# Reshaping a nanobody against an HTH arsR-type domain-containing protein

A helical glutamate stood out in this site on the target, an HTH arsR-type domain-containing protein. The starting nanobody's CDR2 loop gathered around it, offering hydrogen bonds from both backbone and side chains. All structures and binding effects described here were computed rather than measured.

Target sequence: MVGTNARVAELAASLKLLGDPTRLTLLSYLKQKELCVCELVDALNVSQPAISQHLKKLRLAGIVQERKQGTWVYYSLNQQLPDYVSVILKALPDQQLPSCDNPNCCK

Starting nanobody: EVQLVESGGGLVQAGGSLRLSCAASGSSSPIFFMGWYRQAPGKQRVVVASITLTGFTNYSNSVKGRFTISRDNAKNTVYLQMNSLKPEDTAVYYCWLYDIDLNEYWGQGTQVTVSS

This is the structural model for those sequences.
Amino acid sequence: MVGTNARVAELAASLKLLGDPTRLTLLSYLKQKELCVCELVDALNVSQPAISQHLKKLRLAGIVQERKQGTWVYYSLNQQLPDYVSVILKALPDQQLPSCDNPNCCK
Amino acid sequence: EVQLVESGGGLVQAGGSLRLSCAASGSSSPIFFMGWYRQAPGKQRVVVASITLTGFTNYSNSVKGRFTISRDNAKNTVYLQMNSLKPEDTAVYYCWLYDIDLNEYWGQGTQVTVSS
């Protein structure tokens, strides 16, 4: 141990990761159901590269997982999350789930 | 600068085991997440397992029950114990980490080949 409380350090890093309005908005949708990138782009009205970059950070940090089916990529919350992440997710508002207007949206 | 060095790869028969290690050096702050990705020939790099500073683990479904991730924080080293290996586990395995400031680092990769 290097004199830093590992639990405090981990919490601080997690809060830096989660301290982004776009990433929290993504999580508010994903806590309700698995969604594809197309649906998330439509719901947030943010560019697909920006959404993908946010999802990458969440995936590498173990908060979301991806599932590929054909050409489509779906995202969902990991089933096992640290307690403090679960508390933050409970604080997020429920979202109206997207009804993607794009005729090429995944399903 | 943070540097990651993987070791422990090689050729093994199906049903066998390997243990990968990855040592991180050059970090002035605690390493937040450590983990393993793998890339099969012609495929995208995909997650295998990750572990947090306090030991919280996540695994891809394809390796659950067969692979175990662990870390030694004093050595800044992450391990991947791979049991019951299958030919589909053949890939280059990459160590990766996030530091406390969320900077991302990747190792050079170590080849794992599982023959039938």

Residues are numbered sequentially along each chain, not by an antibody scheme. The glutamate was target E10, and the binder also reached a helical patch around target L60 and a loop at target Q80 to P82. Each round applied one or two binder substitutions to the working design, meaning the best design so far, and was judged against it.

## Round 1: Y98N and E104L

Our calculations indicated that Y98N with E104L, both in CDR3, was roughly neutral toward complex formation. Y98 had rested on target L60, which the smaller, polar asparagine only grazed. Position 104 exchanged its salt bridge to target K56 for packing on L60, and binder Y37 lost its hydrogen bond to target R59. The new hydrophobic contact may have offset these losses. Neither substitution was kept.

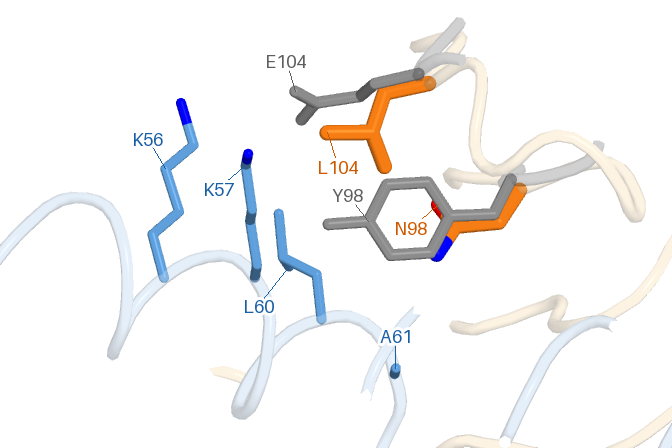
Y98N and E104L near target K56, K57, L60 and A61, with old side chains gray, new ones orange and target residues blue. Here and below, any dashes link polar atoms that lie close in one sampled model; only those that persist from model to model count as bonds in the text.

## Round 2: F56Y and E104W

The variant carrying F56Y and E104W had lower predicted affinity and was dropped. F56, in CDR2, had lain against target Q80, L81 and P82, while E104 paired with target K56. The variant could not be placed reliably on the target, so this round alone could not separate the added hydroxyl from the loss of the acid.

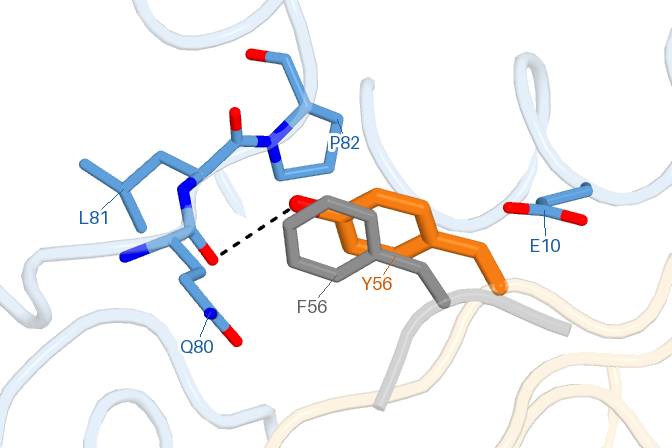
F56Y with target E10, Q80, L81 and P82.

## Round 3: T54S

In the T54S mutant, predicted binding was diminished, and threonine stayed. This CDR2 residue had packed against target A6, R7 and E10, hydrogen bonding to E10 through both backbone and side chain. Serine gave no dependable model of the complex. Because it retains the hydroxyl, the missing methyl group probably mattered, perhaps for packing or for holding the loop in shape.

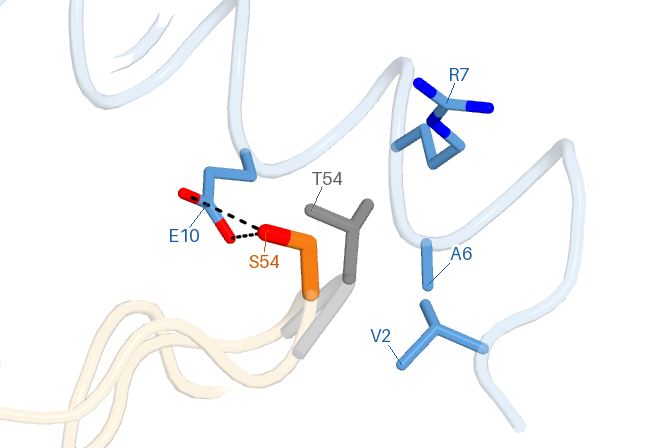
T54S with target V2, A6, R7 and E10.

## Round 4: E104W

For binding to the target, E104W alone was predicted to be neutral, and it was not adopted. Tryptophan replaced the salt bridge to target K56 with packing against K56 and L60. Binder I100 gained a backbone hydrogen bond to target K16, while binder Y37 lost hold of target R59 and L60. This tolerance suggested that the setback in round 2 came from F56Y, alone or in combination.

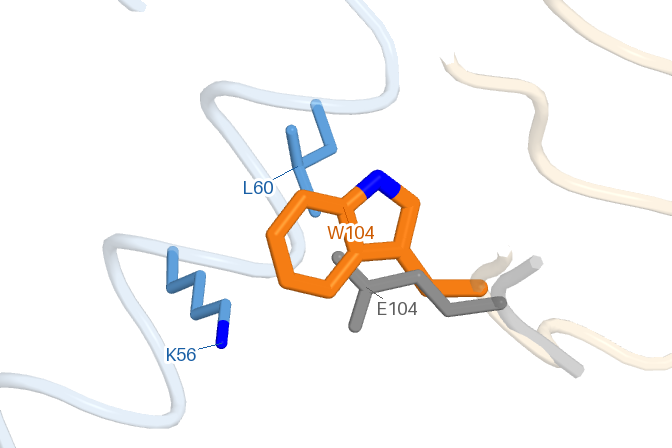
E104W with target K56 and L60.

## Round 5: I100K

Here I100K, in CDR3, kept modelled binding steady. Isoleucine had touched target A9 and A13, whereas lysine engaged only through a backbone hydrogen bond to target K16. Binder F32 shifted its packing from target E10 to A9. The isoleucine's hydrophobic contacts therefore appeared dispensable, but with no gain the working design stood.

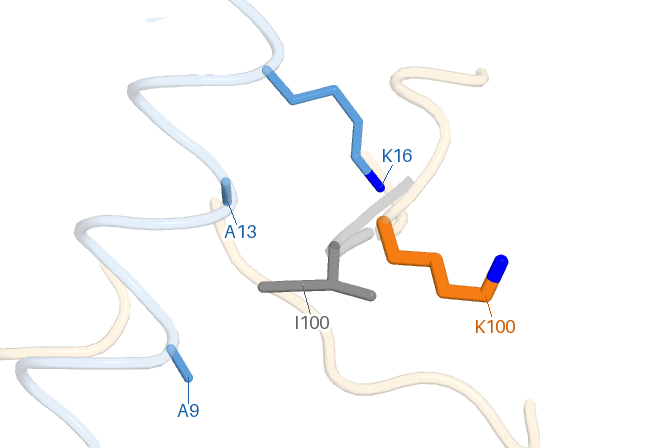
I100K with target A9, A13 and K16.

## Round 6: F32I and F56W

Our calculations indicated that F32I with F56W strongly favored complex formation, and the pair entered the working design. In CDR1, F32 had covered target E10, A13 and S14, whereas isoleucine settled on A9, E10 and A13. W56 met the same target loop residues as F56.

Elsewhere, binder F33 reached target A13 as binder I100 left it, framework V47 packed against target R59, and binder N58 hydrogen bonded to the backbone of target G62. A compact branched side chain may have seated the binder better on this alanine-rich helix, although this round could not divide the credit.

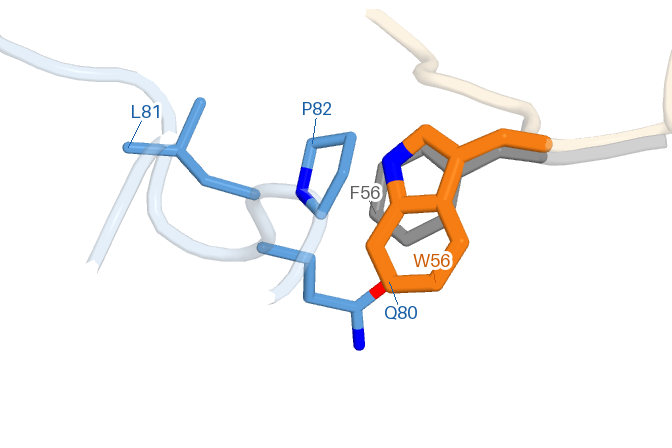
F56W with target Q80, L81 and P82.

## Round 7: Y98F

The Y98F variant had similar predicted affinity and was set aside. Without the hydroxyl, the ring still lay on target L60 and also touched K57, while binder L102 picked up target A13. The hydroxyl seemed to contribute little, and the extra contacts brought no clear benefit.

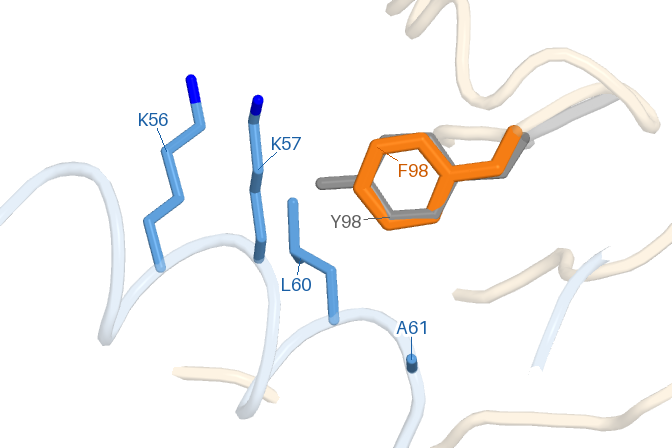
Y98F with target K56, K57, L60 and A61.

## Round 8: F33Y

In the F33Y mutant, computed binding was preserved. This CDR1 ring had spanned target A13 and A61. Tyrosine kept A61 but traded A13 for a hydrogen bond to target S14. A polar group gives up water to make such a bond, which may explain the even exchange. Phenylalanine was retained.

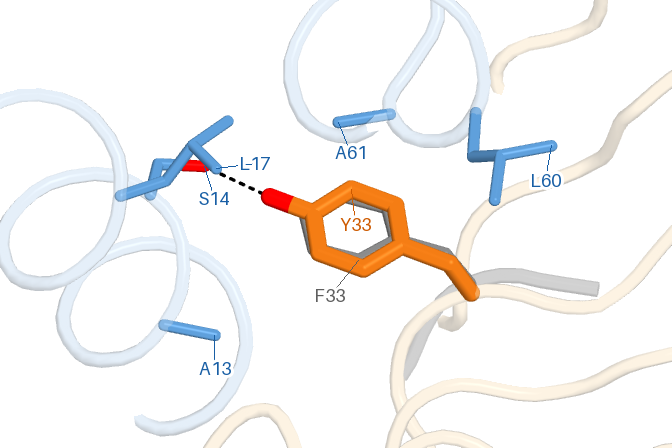
F33Y with target A13, S14, L17, L60 and A61.

## Round 9: L102A

For target binding, L102A was predicted to be severely detrimental, and it was rejected. The CDR3 leucine had packed against target K16 and L17, but alanine made no lasting contact. Binder F33 also lost target A13, and the hydrogen bonds from binder Q44 and N58 to target K68 and G62 disappeared. Such scattered losses suggested that the leucine anchored the binder as a whole.

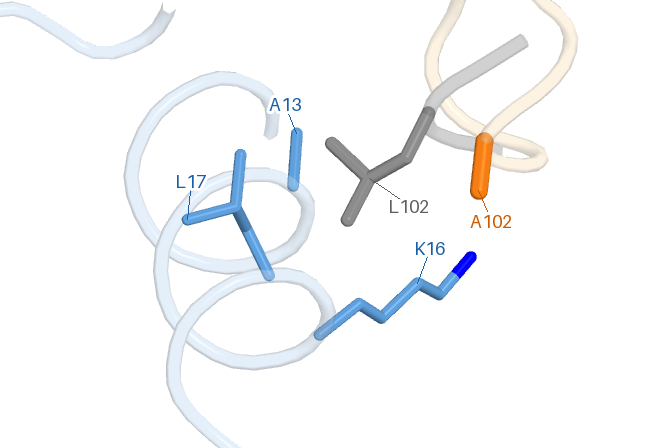
L102A with target A13, K16 and L17.

## Round 10: T52S

Here T52S, in CDR2, left predicted binding about level and was not carried forward. Serine kept the hydrogen bond to target E10 but no longer packed against it. Binder F33 and T54 also slipped off target A13 and A6, respectively. Unlike position 54, this position seemed able to spare the methyl while its hydroxyl remained.

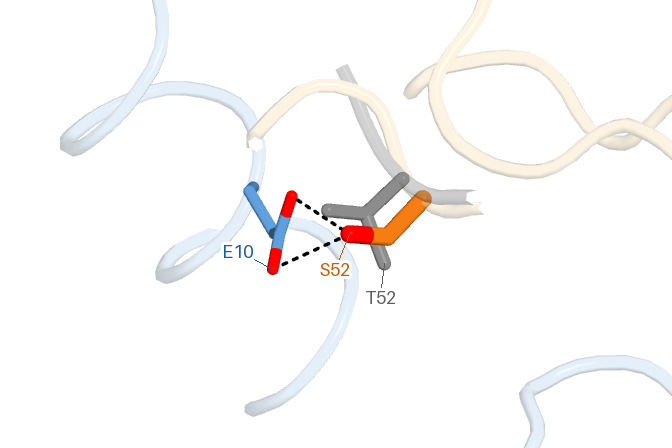
T52S with target E10.

## Round 11: T52I and L102F

Our calculations indicated that T52I with L102F strongly disfavored complex formation, so both were discarded. Isoleucine removed the hydroxyl that had bonded to target E10, and phenylalanine put a rigid ring where leucine had fitted against target K16 and L17. No trustworthy arrangement of the complex emerged, and either change could have been responsible.

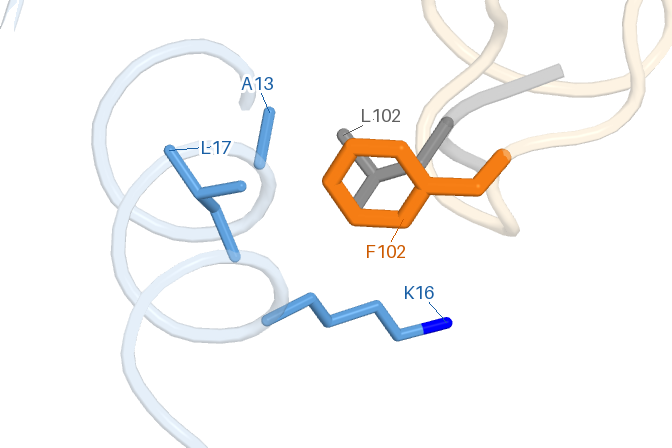
L102F with target A13, K16 and L17.

## Round 12: F33Y and T54G

The variant combining F33Y and T54G had far lower predicted affinity and was abandoned. Its position on the target was too uncertain to assign contacts. Since F33Y alone had been neutral on this working design, T54G was the likelier cause. Glycine removes the side chain that met target A6, R7 and E10 and also loosens the backbone.

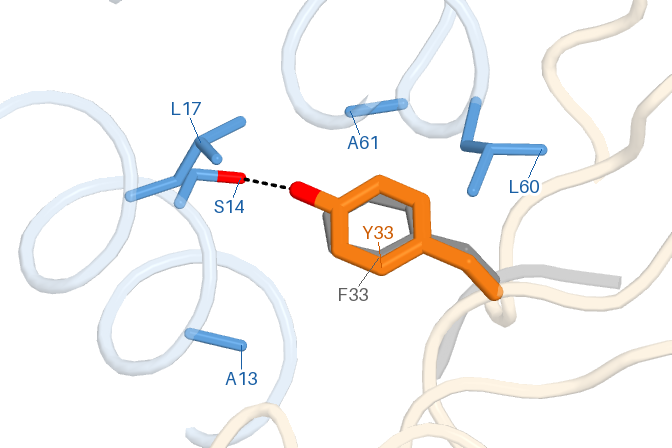
F33Y with target A13, S14, L17, L60 and A61.

## Round 13: L53Q and L102F

In the double mutant L53Q and L102F, modelled binding was greatly diminished, leaving the working design unchanged. In CDR2, glutamine retained leucine's packing on target A6 and its backbone hydrogen bond to E10. F102 kept target L17 but moved from K16 to A13. Binder T54 shifted from target A6 to V2, and binder Q44 lost its bond to target K68. L102F had now appeared in two large setbacks, which cast suspicion on the ring, though it was never tested alone.

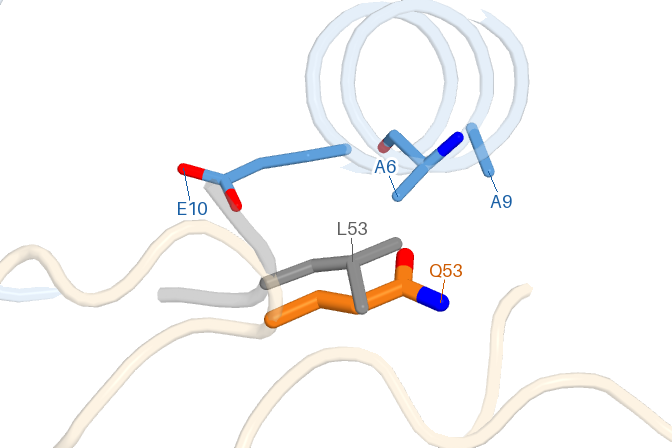
L53Q with target A6, A9 and E10.

## Round 14: W56F

For binding to the target, W56F was predicted to be beneficial, and this reversion joined the working design. Both rings packed against target Q80, L81 and P82, so the contacts did not explain the preference. The design now differed from the start only by F32I, which identified that substitution as the source of the gain in round 6.

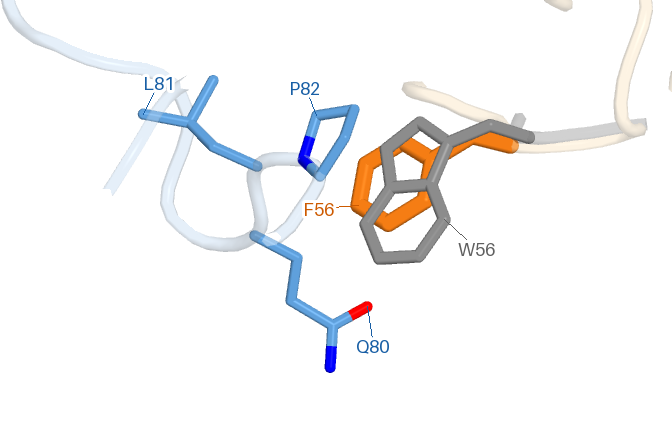
W56F with target Q80, L81 and P82.

## Round 15: Y98L

Here Y98L raised predicted binding and was carried forward. In the current working design, tyrosine had touched target K57, L60 and A61. Leucine kept L60 and A61 but released K57, which gained a backbone hydrogen bond with binder L102 and a salt bridge with binder E104. Leucine plausibly made room for these polar contacts while preserving hydrophobic packing, a combination that neither phenylalanine nor asparagine had offered.

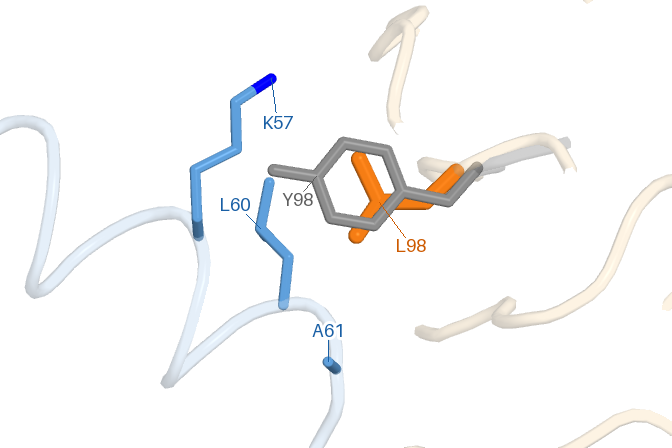
Y98L with target K57, L60 and A61.

## Round 16: F56E and I100T

Our calculations indicated that F56E with I100T strongly disfavored complex formation, and neither was kept. Glutamate gave up the ring's packing on target Q80, L81 and P82 and placed a negative charge near target E10. T100 retained the backbone hydrogen bond to target K16 but lost A9. Binder F33, Q44 and N58 lost packing on target A13, K68 and N78, respectively. Given the earlier tolerance of I100K, F56E was the more plausible cause, although it was not isolated.

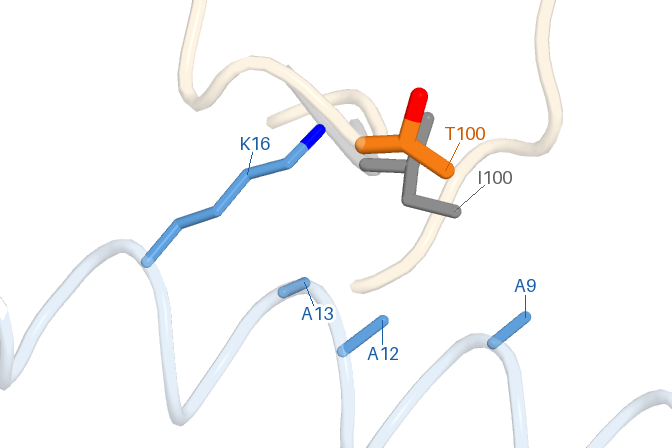
I100T with target A9, A12, A13 and K16.

## Round 17: W96M

The W96M variant had lower predicted affinity, so tryptophan remained at the base of CDR3. Methionine still touched target L60 and added K56, while binder F33 and S50 reached L60 and binder N58 hydrogen bonded to target N78. However, framework Y37 and V47 lost their contacts with target R59, and Q44 left target K68. The broad indole may have supported this framework face in a way that a flexible chain could not.

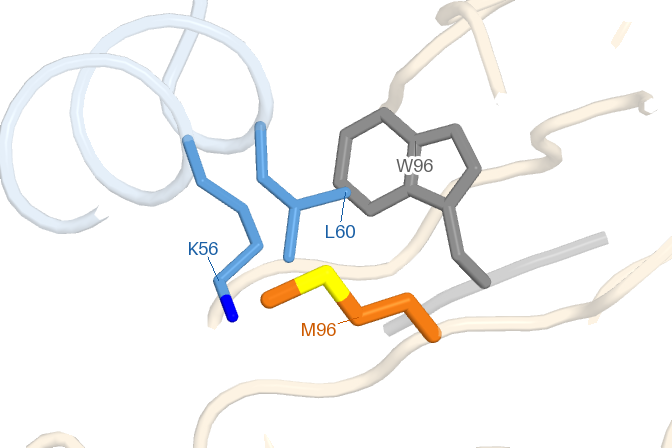
W96M with target K56 and L60.

## Round 18: F33V

In the F33V mutant, computed binding was sharply diminished, and the substitution was rejected. Where phenylalanine had bridged target A13 and A61, valine only brushed L60 and A61. Binder V47, N58 and L98 also lost packing on target R59, N78 and L60, respectively. Together with the tolerance of tyrosine, this suggested that position 33 needed the reach of an aromatic ring.

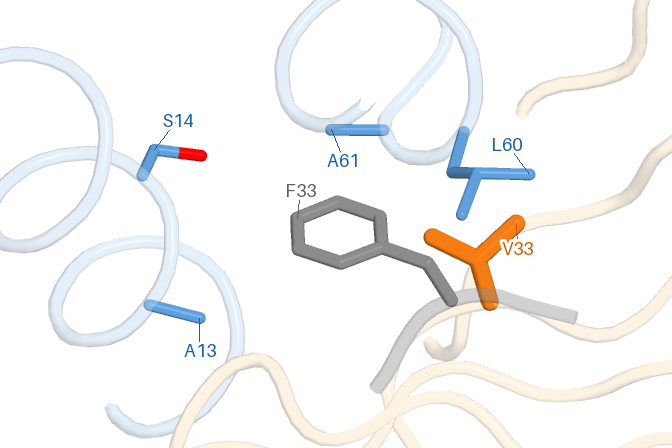
F33V with target A13, S14, L60 and A61.

## Round 19: S29F

For target binding, S29F was predicted to be neutral, and it was not adopted. Neither serine nor phenylalanine at this CDR1 position made persistent contact with the target, so the added hydrophobic surface apparently had nothing to engage.

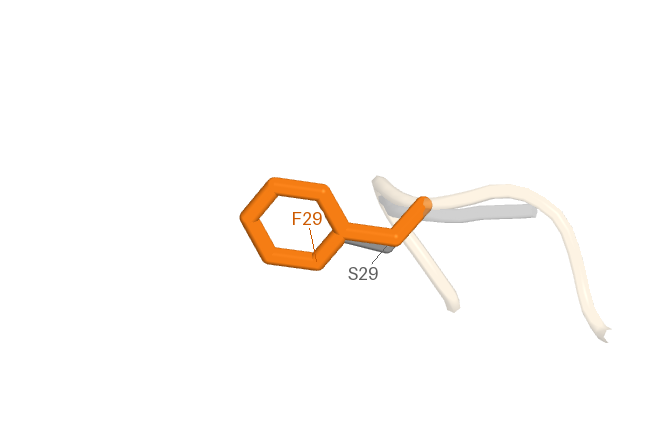
S29F, with no target residue close enough to be drawn.

## The resulting design

The best design overall carried F32I and Y98L. It was predicted to bind far better than the start, with a confidently modelled interface.

Final nanobody: EVQLVESGGGLVQAGGSLRLSCAASGSSSPIIFMGWYRQAPGKQRVVVASITLTGFTNYSNSVKGRFTISRDNAKNTVYLQMNSLKPEDTAVYYCWLLDIDLNEYWGQGTQVTVSS

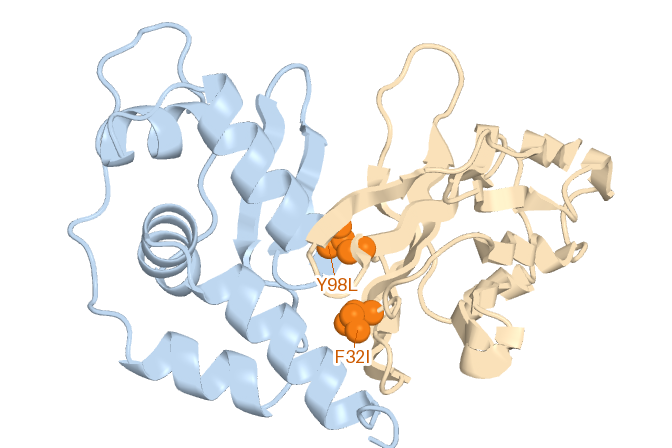
The whole final complex, with the target pale blue, the binder pale orange and side chains that differ from the start as orange spheres.

## What this target wants from a binder

The predictions favored hydrogen bond donors around target E10, supplied by threonine at binder position 54, threonine or serine at 52, and the backbone of 53 and 54. They favored branched aliphatic side chains at three binder positions: isoleucine at 32 against the alanine-rich helix, leucine at 98 against target L60 and A61, and leucine at 102 against target K16 and L17.

Aromatic rings were preferred at binder position 33, between target A13 and A61, at 56, where phenylalanine best suited the Q80 to P82 loop, and at 96, where tryptophan met L60. Binder D101 and E104 paired with target lysines, although 104 tolerated hydrophobic replacements in the starting design. Positions 29 and 100 also appeared permissive.

The calculations argued against shrinking binder residues 33, 54 or 102, or replacing W96 with methionine. With less certainty, because they appeared only in paired substitutions, they also discouraged an acid or tyrosine at 56, a ring at 102 and removal of the hydroxyl at 52.